Nanobody substitutions against a YdhG-like protein

The starting design is a nanobody modelled against a mostly helical surface of a YdhG-like domain-containing protein from Bacteroidota. All structures and binding outcomes here are computed, and none has been tested experimentally.

Target: MIVNYNEAYNQGMRMNTTISSFAEYLQNIPEESKPKLLELMAIIKEAVPQAEEGISYGIPTYKYLGGLVAVGATKKHVAFYVMSNSVLNHFENQLIGMDYATGTIRFKFDGVLPKNLIQEIVKIRVEDNEYIYSQRKTKKK

Starting nanobody: QVQLVESGGGLVQPGRSLRLSCAASGYDLSKFYTAWYRQAPGKQRELVASIFKDGSTNYADSVKGRFTISRDNGKNTVYLQMNSLKPEDTAVYYCNVRRLNYWGQGTQVTVSS

In silico complex, binder last:
Amino acid sequence: MIVNYNEAYNQGMRMNTTISSFAEYLQNIPEESKPKLLELMAIIKEAVPQAEEGISYGIPTYKYLGGLVAVGATKKHVAFYVMSNSVLNHFENQLIGMDYATGTIRFKFDGVLPKNLIQEIVKIRVEDNEYIYSQRKTKKK
Amino acid sequence: QVQLVESGGGLVQPGRSLRLSCAASGYDLSKFYTAWYRQAPGKQRELVASIFKDGSTNYADSVKGRFTISRDNGKNTVYLQMNSLKPEDTAVYYCNVRRLNYWGQGTQVTVSS
């Protein structure tokens, strides 16, 4: 699954290429986006506290046996990059009425985050990465 | 061949309990995400409860505190314990496994006074 980082960049998520941490990223985004992005980050952290946090392609990225999910902010919304169309298709009924596209869900600053759905998505992404990793180890033997 | 069989549904009065079973053969449920879904007439299928490979669980808000999903690896079976049943819980219940593209026939739960 290819993450659509170009979409994030084209929607006004302009990143200083020297940003190296979540804290630095937060200092360089619109003030009105910070509360919602922090809320999204907390939801993800609760679900996958073991994930490595870093910056990839200028945005906050969570990693666990590869790329897991990523988050970002624009002037208009907070973006949750699921990195899997298969996962989004699985939840298509729960996504009705939401703003989503290839591998990405977008949240308005004044909306309520669907915590249970986000955590379900993140945990399935963990299991998908574990499965893919186990397949690579099996093939080497 | 891989098979998933849902059972345990029935007609019950409000406030009563039922335990649903999802038994698998030819497929190890302990290695994958498994979830219970339900679909009432004229409504979309909704996620009710899920259990992950590591044993952790998640629930829809409408059932949290009343329903419990669990897994018995020795029997290769996932259960849904449904307590304090309400008429709104009336639906066909399905189990589904993430890596298996399979939906069984389901088991009917009807909660009516």
């Amino acid at each position: 699954m290819i993450v659509n980082y170009n979409e994030a960049y084209n929607q006004g998520m302009r990143m200083n290429t020297t940003i190296s941490s979540f804290a630095e990223y937060l200092q360089n985004i619109p003030e009105e986006s910070k509360p919602k992005l922090l809320e999204l980050m907390a939801i993800i952290k609760e679900a996958v506290p073991q994930a490595e946090e870093g910056i990839s392609y200028g945005i906050p990225t969570y990693k666990y046996l590869g790329g897991l999910v990523a988050v970002g902010a624009t002037k208009k919304h907070v973006a949750f990059y699921v990195m899997s169309n298969s996962v989004l298709n699985h939840f298509e009924n729960q996504l009705i009425g939401m703003d989503y596209a290839t591998g990405t869900i977008r949240f308005k600053f004044d909306g309520v985050l669907p915590k249970n759905l986000i955590q379900e998505i993140v945990k399935i992404r963990v299991e998908d990465n574990e499965y893919i990793y186990s397949q690579r180890k099996t093939k080497k033997k | 061949q891989v098979q998933l069989v849902e059972s345990g549904g029935g007609l019950v009065q409000p406030g009563r309990s039922l335990r649903l079973s999802c038994a698998a053969s030819g497929y190890d449920l302990s290695k994958f995400y498994t979830a219970w879904y339900r679909q009432a007439p004229g409504k979309q299928r909704e996620l009710v409860a899920s259990i992950f490979k590591d044993g952790s669980t998640n629930y829809a808000d409408s059932v949290k505190g009343r329903f419990t999903i669990s897994r018995d690896n020795g029997k290769n079976t996932v259960y849904l314990q449904m307590n304090s049943l309400k008429p709104e819980d009336t639906a066909v219940y399905y189990c589904n496994v993430r890596r298996l593209n399979y939906w069984g026939q389901g088991t009917q739960v009807t909660v009516s006074s």

Numbering is sequential along each chain. CDR1 and CDR2 lie along the target helix running from Glu120 to Tyr131, while CDR3 bridges that helix and the one carrying Ser86 and His90. Framework residues also make contact. Each mutant is compared with the parent sequence, the best design so far.

What do F52Q and N96G do, when the binder's Phe52 in CDR2 rests on target Glu120, Lys123 and Glu127, and its Asn96 in CDR3 only grazes target His90?

Prediction: The mutant ranks far lower and has no reliable pose. Losing the ring may remove a support, though the flexible glycine could also be responsible.

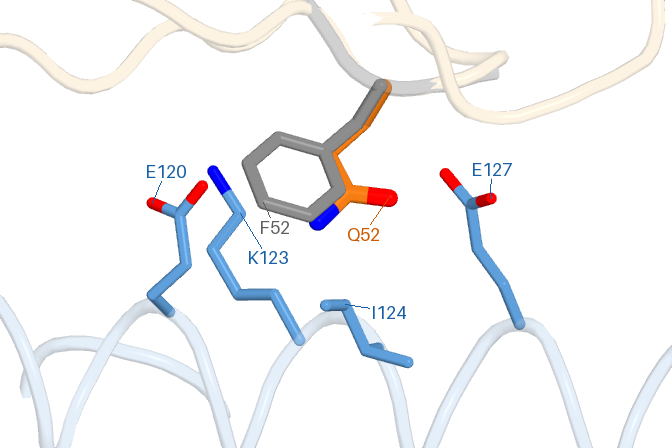
F52Q laid onto the parent's pose by target Glu120, Lys123 and Glu127, with the old side chain gray, the new one orange and target residues blue. Dashes in these pictures mark polar contacts in a single prediction; some don't hold up in repeat predictions, and the text doesn't count them.

The binder's Phe32 in CDR1 packs against target Tyr131, and its Ser56 in CDR2 hydrogen-bonds to target Lys123. What follows from F32Y and S56Q?

Prediction: Affinity is expected to decrease. Both contacts survive, so they leave the drop unexplained.

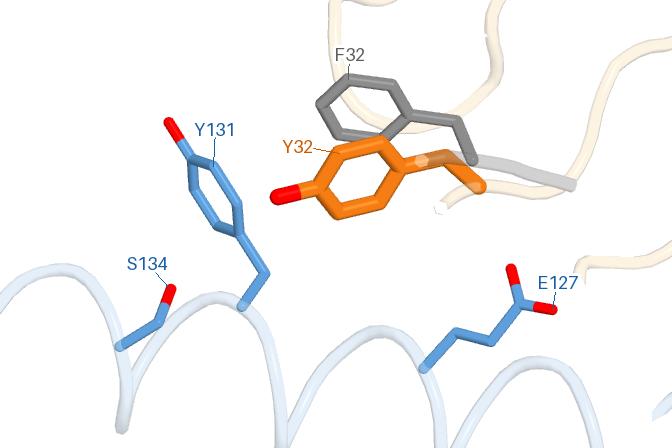
F32Y beside target Glu127, Tyr131 and Ser134.

How does Y59R fare, given that the binder's Tyr59 in CDR2 hydrogen-bonds through its backbone to target Asn116?

Prediction: Modelled binding is essentially unchanged, and the parent stays. Arginine keeps the bond, as expected for a backbone contact.

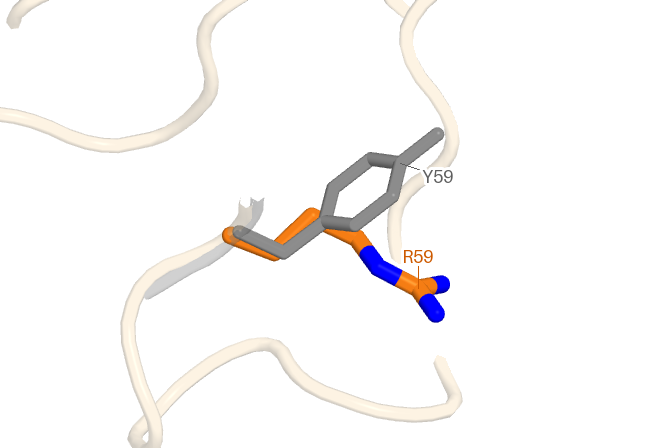
Y59R, with no target residue close enough to draw.

What about Y33M with R99I? The binder's Tyr33 in CDR1 hydrogen-bonds to target Glu120, packs on it and Ile124, and bonds through its backbone to Glu127. Its Arg99 in CDR3 salt-bridges target Asp128 and lies against Tyr131.

Prediction: The mutant ranks about level and is not kept. Met33 packs on target His90 and Ile124, and Ile99 on Asp128 and Tyr131. New packing may offset the lost polar contacts.

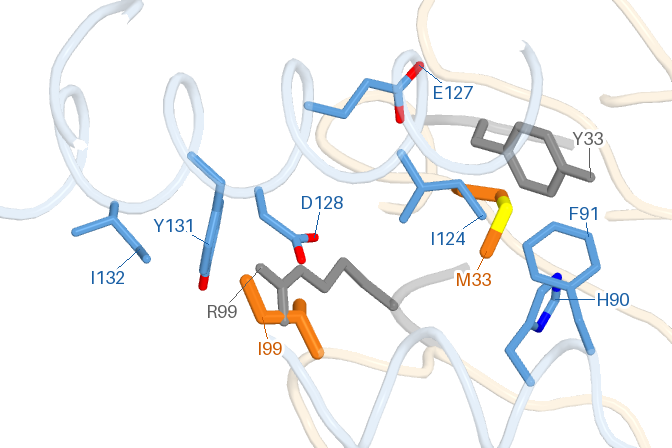
Y33M and R99I among target His90, Ile124, Asp128 and Tyr131.

And Y33G alone, which removes the binder side chain touching target Glu120 and Ile124?

Prediction: The ranking again holds about steady, leaving the parent in place. The backbone bond to target Glu127 remains, and binder Asp54 gains a salt bridge to target Lys123, although binder Arg98 loses its polar contacts. In this background the ring appears dispensable.

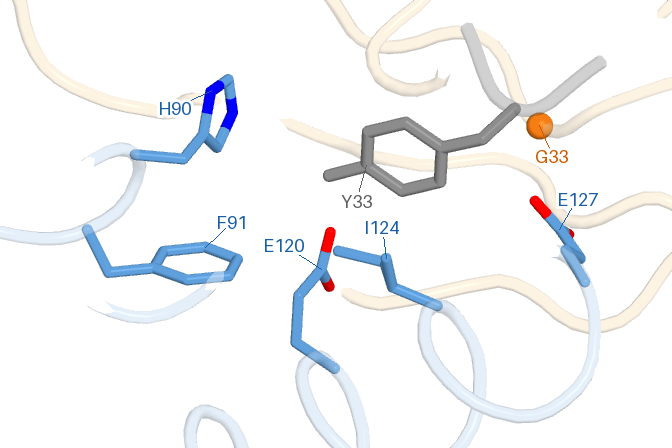
Y33G near target His90, Glu120, Ile124 and Glu127.

The binder's Asn58 in CDR2 hydrogen-bonds to target Glu120. Its Arg98 in CDR3 bonds to target Ser86, packs on Ile124 and salt-bridges Asp128. What comes of N58S and R98Y?

Prediction: Modelled binding is improved, and this becomes the parent sequence. Ser58 keeps the bond to target Glu120. Tyr98 packs against target Ser86, Val87, His90 and Ile124 and hydrogen-bonds to the Val87 backbone, while binder Tyr33 trades target Glu120 for His90. A ring plausibly fills the space between the helices well, but either substitution could contribute.

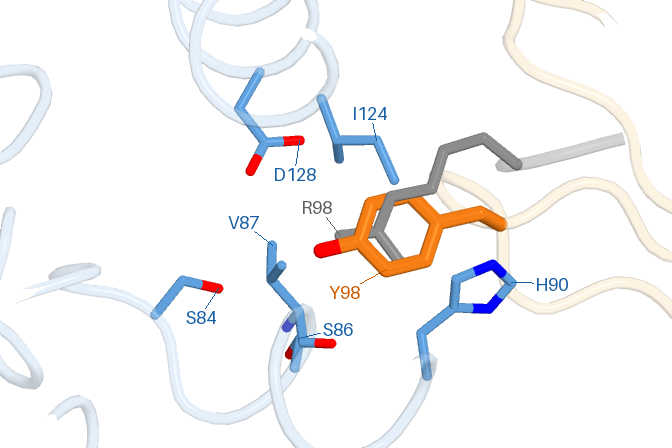
R98Y among target Ser86, Val87, His90, Ile124 and Asp128.

What happens with Y33F and S58Y, now that the binder's Tyr33 bonds to target His90 and packs on it and Ile124, and its Ser58 bonds to target Glu120?

Prediction: Computed affinity decreases sharply. Both new rings pack against the target, but both side-chain hydrogen bonds disappear, a likely cost.

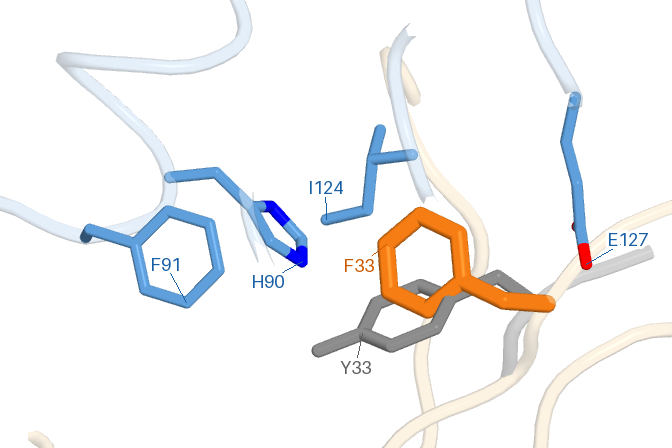
Y33F beside target His90, Phe91 and Ile124.

How does F52H compare, where the binder's Phe52 rests on target Glu120 and Lys123?

Prediction: It ranks lower. Histidine packs on the same residues, and binder Tyr33 and Ser50 gain bonds to target Glu120, so the contacts offer no clear reason.

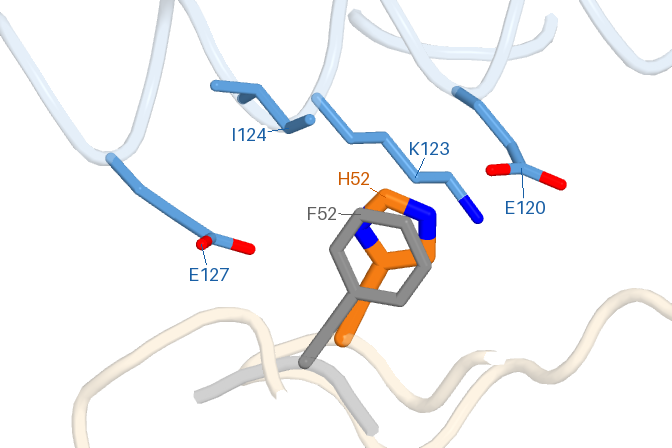
F52H beside target Glu120, Lys123, Ile124 and Glu127.

What of N96T and Y98H, when the binder's Asn96 skims target His90 and its Tyr98 sits among target Ser86, Val87, His90 and Ile124?

Prediction: Expected binding is reduced. Thr96 remains peripheral. His98 retains target His90 and Ile124 and bonds to Asp128, but loses Ser86 and Val87, suggesting that the smaller ring falls short.

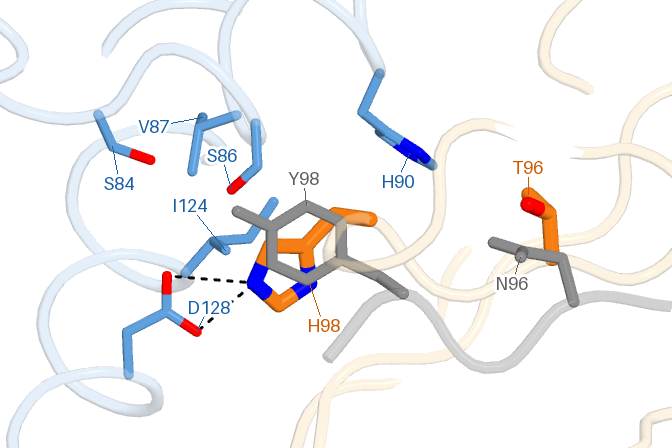
Y98H and N96T near target Ser86, Val87, His90 and Asp128.

Where do Y33F and S58H lead, replacing the binder hydroxyls that bond to target His90 and Glu120?

Prediction: The mutant ranks much lower. His58 preserves the bond to target Glu120, while Phe33 loses contact with His90. That points toward the Tyr33 hydroxyl, although added bulk at position 58 could also hurt.

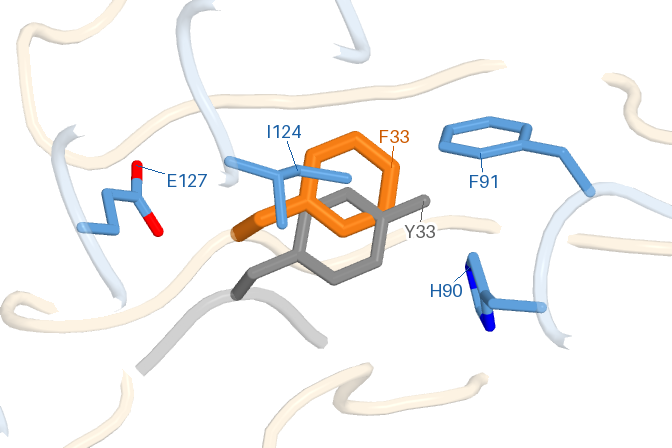
Y33F near target His90, Ile124 and Glu127.

The binder's Tyr98 lies between the target helices, and its Arg99 meets target Asp128 and Tyr131. What do Y98V and R99N bring?

Prediction: Modelled affinity is far lower, with no dependable pose. Valine probably cannot span the gap that tyrosine fills, though Asn99 may share the blame.

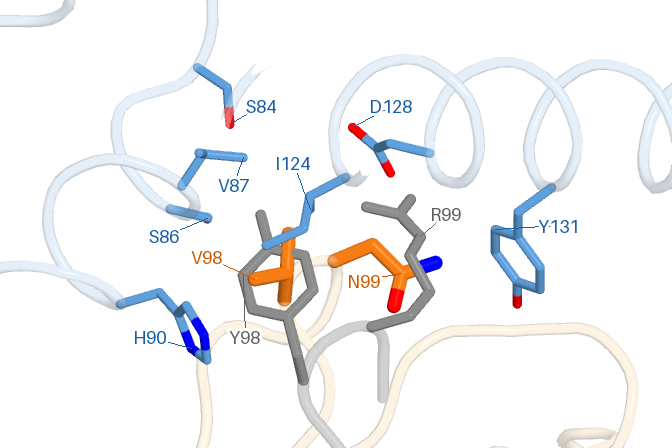
Y98V and R99N near target Val87, His90, Ile124, Asp128 and Tyr131.

What does Y33E do in place of the binder ring that contacts target His90 and Ile124?

Prediction: Computed binding is greatly reduced. Glu33 still touches target Ile124 but loses His90, and it probably brings an unwelcome negative charge to an acidic helix.

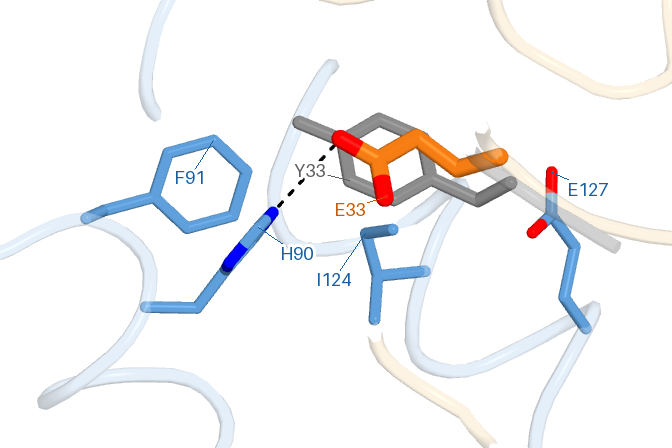
Y33E beside target His90, Ile124 and Glu127.

How do K31N and R99Q fare? The binder's Lys31 in CDR1 has no lasting target contact, while its Arg99 salt-bridges target Asp128 and packs on Tyr131.

Prediction: Expected affinity increases, and both substitutions are carried forward. Gln99 hydrogen-bonds to target Asp128 and keeps Tyr131, while Asn31 stays clear. Binder Asp54 gains a salt bridge to target Lys123, and binder Phe52 reaches target Ile124. The interface may settle more snugly, but neither substitution can be credited alone.

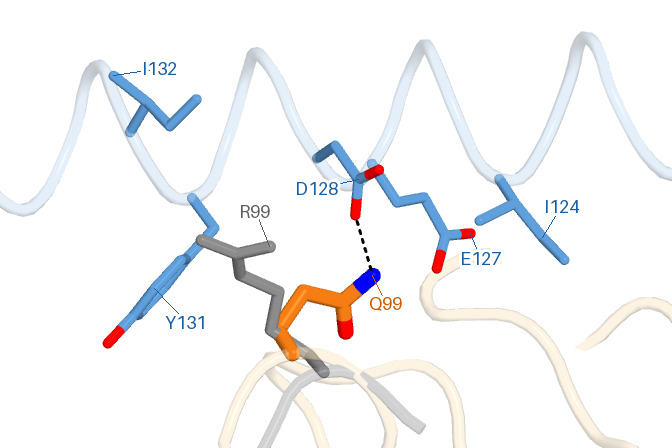
R99Q beside target Glu127, Asp128 and Tyr131.

What follows Y33I and F52V, with the binder's Tyr33 on target His90 and Ile124, and its Phe52 across target Glu120, Lys123, Ile124 and Glu127?

Prediction: The ranking falls steeply, and no convincing pose emerges. Short branched side chains probably cannot cover the surface these rings do.

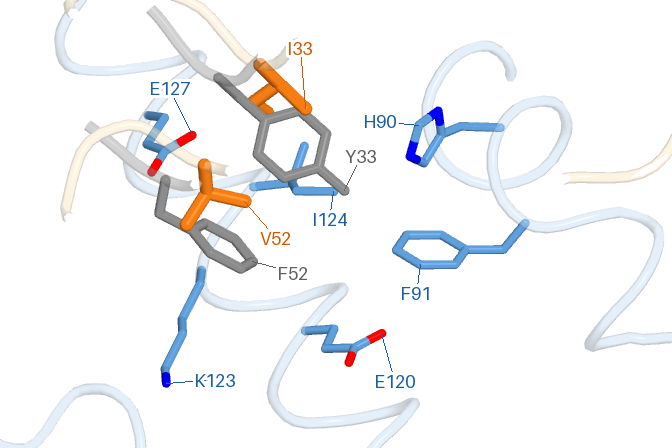
Y33I and F52V near target His90, Glu120, Lys123, Ile124 and Glu127.

And F32V with Y98K, where the binder's Phe32 packs on target Tyr131 and its Tyr98 bonds to the target backbone at Ser86 and Val87?

Prediction: Modelled affinity is much lower. Val32 loses target Tyr131 and only brushes Glu127. Lys98 bonds to target Ser86 and salt-bridges Asp128 but loses His90. Charge pairing seems a poor exchange for the aromatic packing.

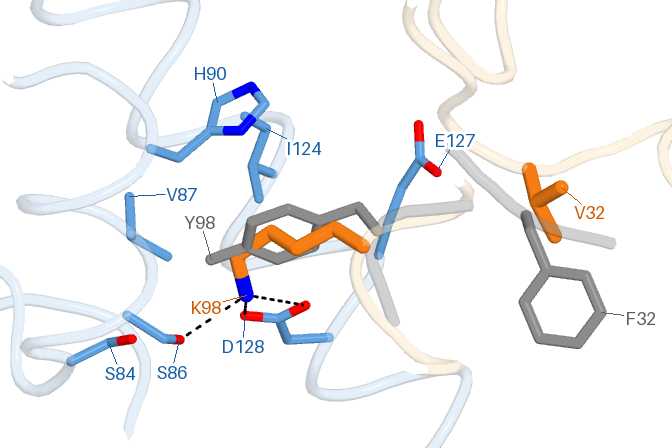
Y98K and F32V near target Ser86, His90, Glu127 and Asp128.

What results from F52L and Y98A, which replace the binder rings lying along target Glu120 to Glu127 and against target Ser86, Val87, His90 and Ile124?

Prediction: This mutant ranks far lower, and its placement is uncertain. Alanine likely leaves a hollow between the helices, and leucine's share cannot be separated.

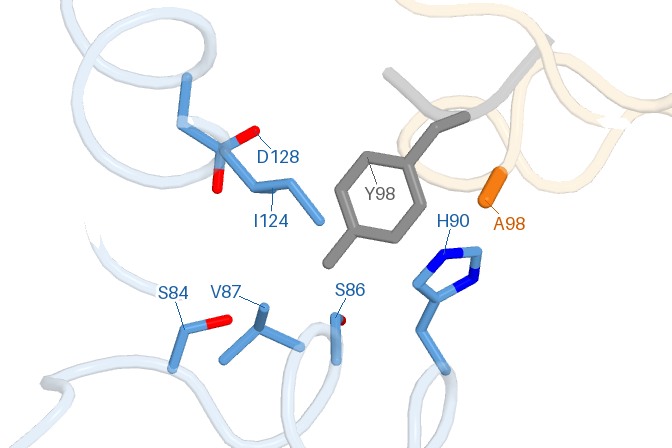
Y98A laid onto the parent's pose by target Ser86, Val87, His90 and Ile124.

The binder's Phe32 touches target Tyr131, and its Lys53 in CDR2 contacts target Glu127 and salt-bridges Glu130. What do F32L and K53R do?

Prediction: Expected binding is strongly reduced, without a trustworthy pose. Arginine keeps the charge, so its different shape or the lost ring may be responsible.

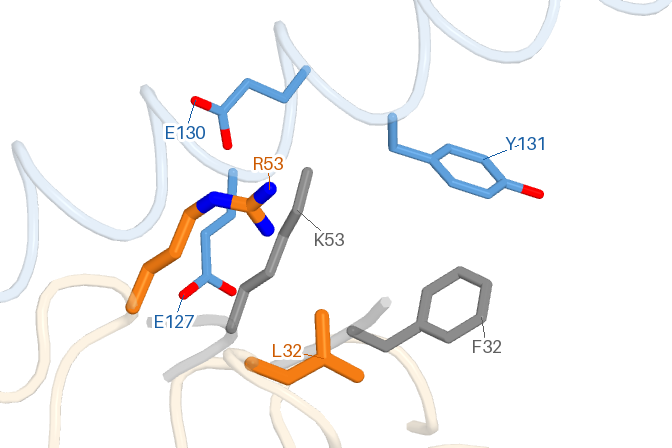
K53R and F32L near target Glu127, Glu130 and Tyr131.

How does F52H fare in this parent, where the binder's Phe52 packs on target Glu120, Lys123, Ile124 and Glu127?

Prediction: Computed affinity is higher, and the substitution is kept. His52 hydrogen-bonds to target Glu120 and Glu127 while still packing, although binder Ser58 loses its bond to target Glu120. Histidine made neither bond when it ranked lower earlier, so K31N and R99Q may have positioned it to reach both carboxylates.

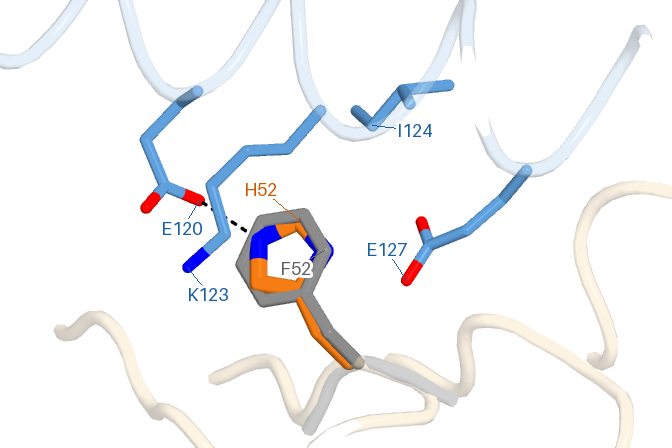
F52H among target Glu120, Lys123, Ile124 and Glu127.

The best design carries K31N, F52H, N58S, R98Y and R99Q. It ranks far higher than the start, with a confidently predicted interface.

Final nanobody: QVQLVESGGGLVQPGRSLRLSCAASGYDLSNFYTAWYRQAPGKQRELVASIHKDGSTSYADSVKGRFTISRDNGKNTVYLQMNSLKPEDTAVYYCNVYQLNYWGQGTQVTVSS

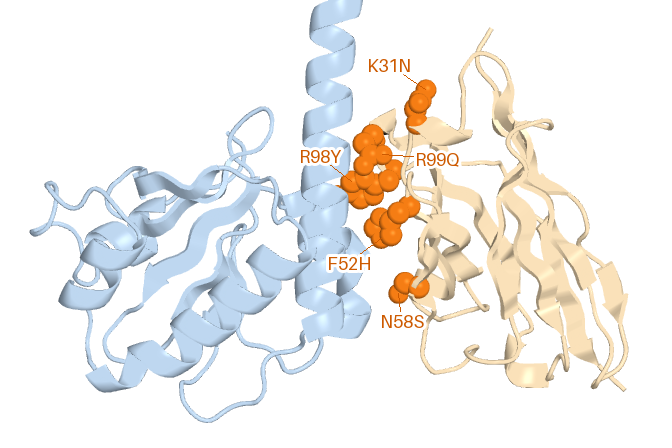
The final complex, with the target pale blue, the binder pale orange and side chains that differ from the start as orange spheres.

For this target, the predictions favor rings that can also hydrogen-bond. Binder Tyr98 fills the space between target His90 and Ile124 and reaches the backbone of Ser86 and Val87, with binder Tyr33 bonding to target His90 alongside. Binder position 52 suits a ring, with histidine preferred only alongside Asn31 and Gln99. Binder Phe32 and Gln99 cover target Tyr131, and the glutamine also bonds to target Asp128. Binder Lys53 and Asp54 supply opposite charges for target Glu130 and Lys123.

The predictions argue against an acid at binder position 33. They also disfavor aliphatic replacements at 32, 52 and 98 and bulky rings at 58, though these were tried only in pairs. A substitution's modelled effect can reverse when other positions change, so it is worth reassessing in each new parent.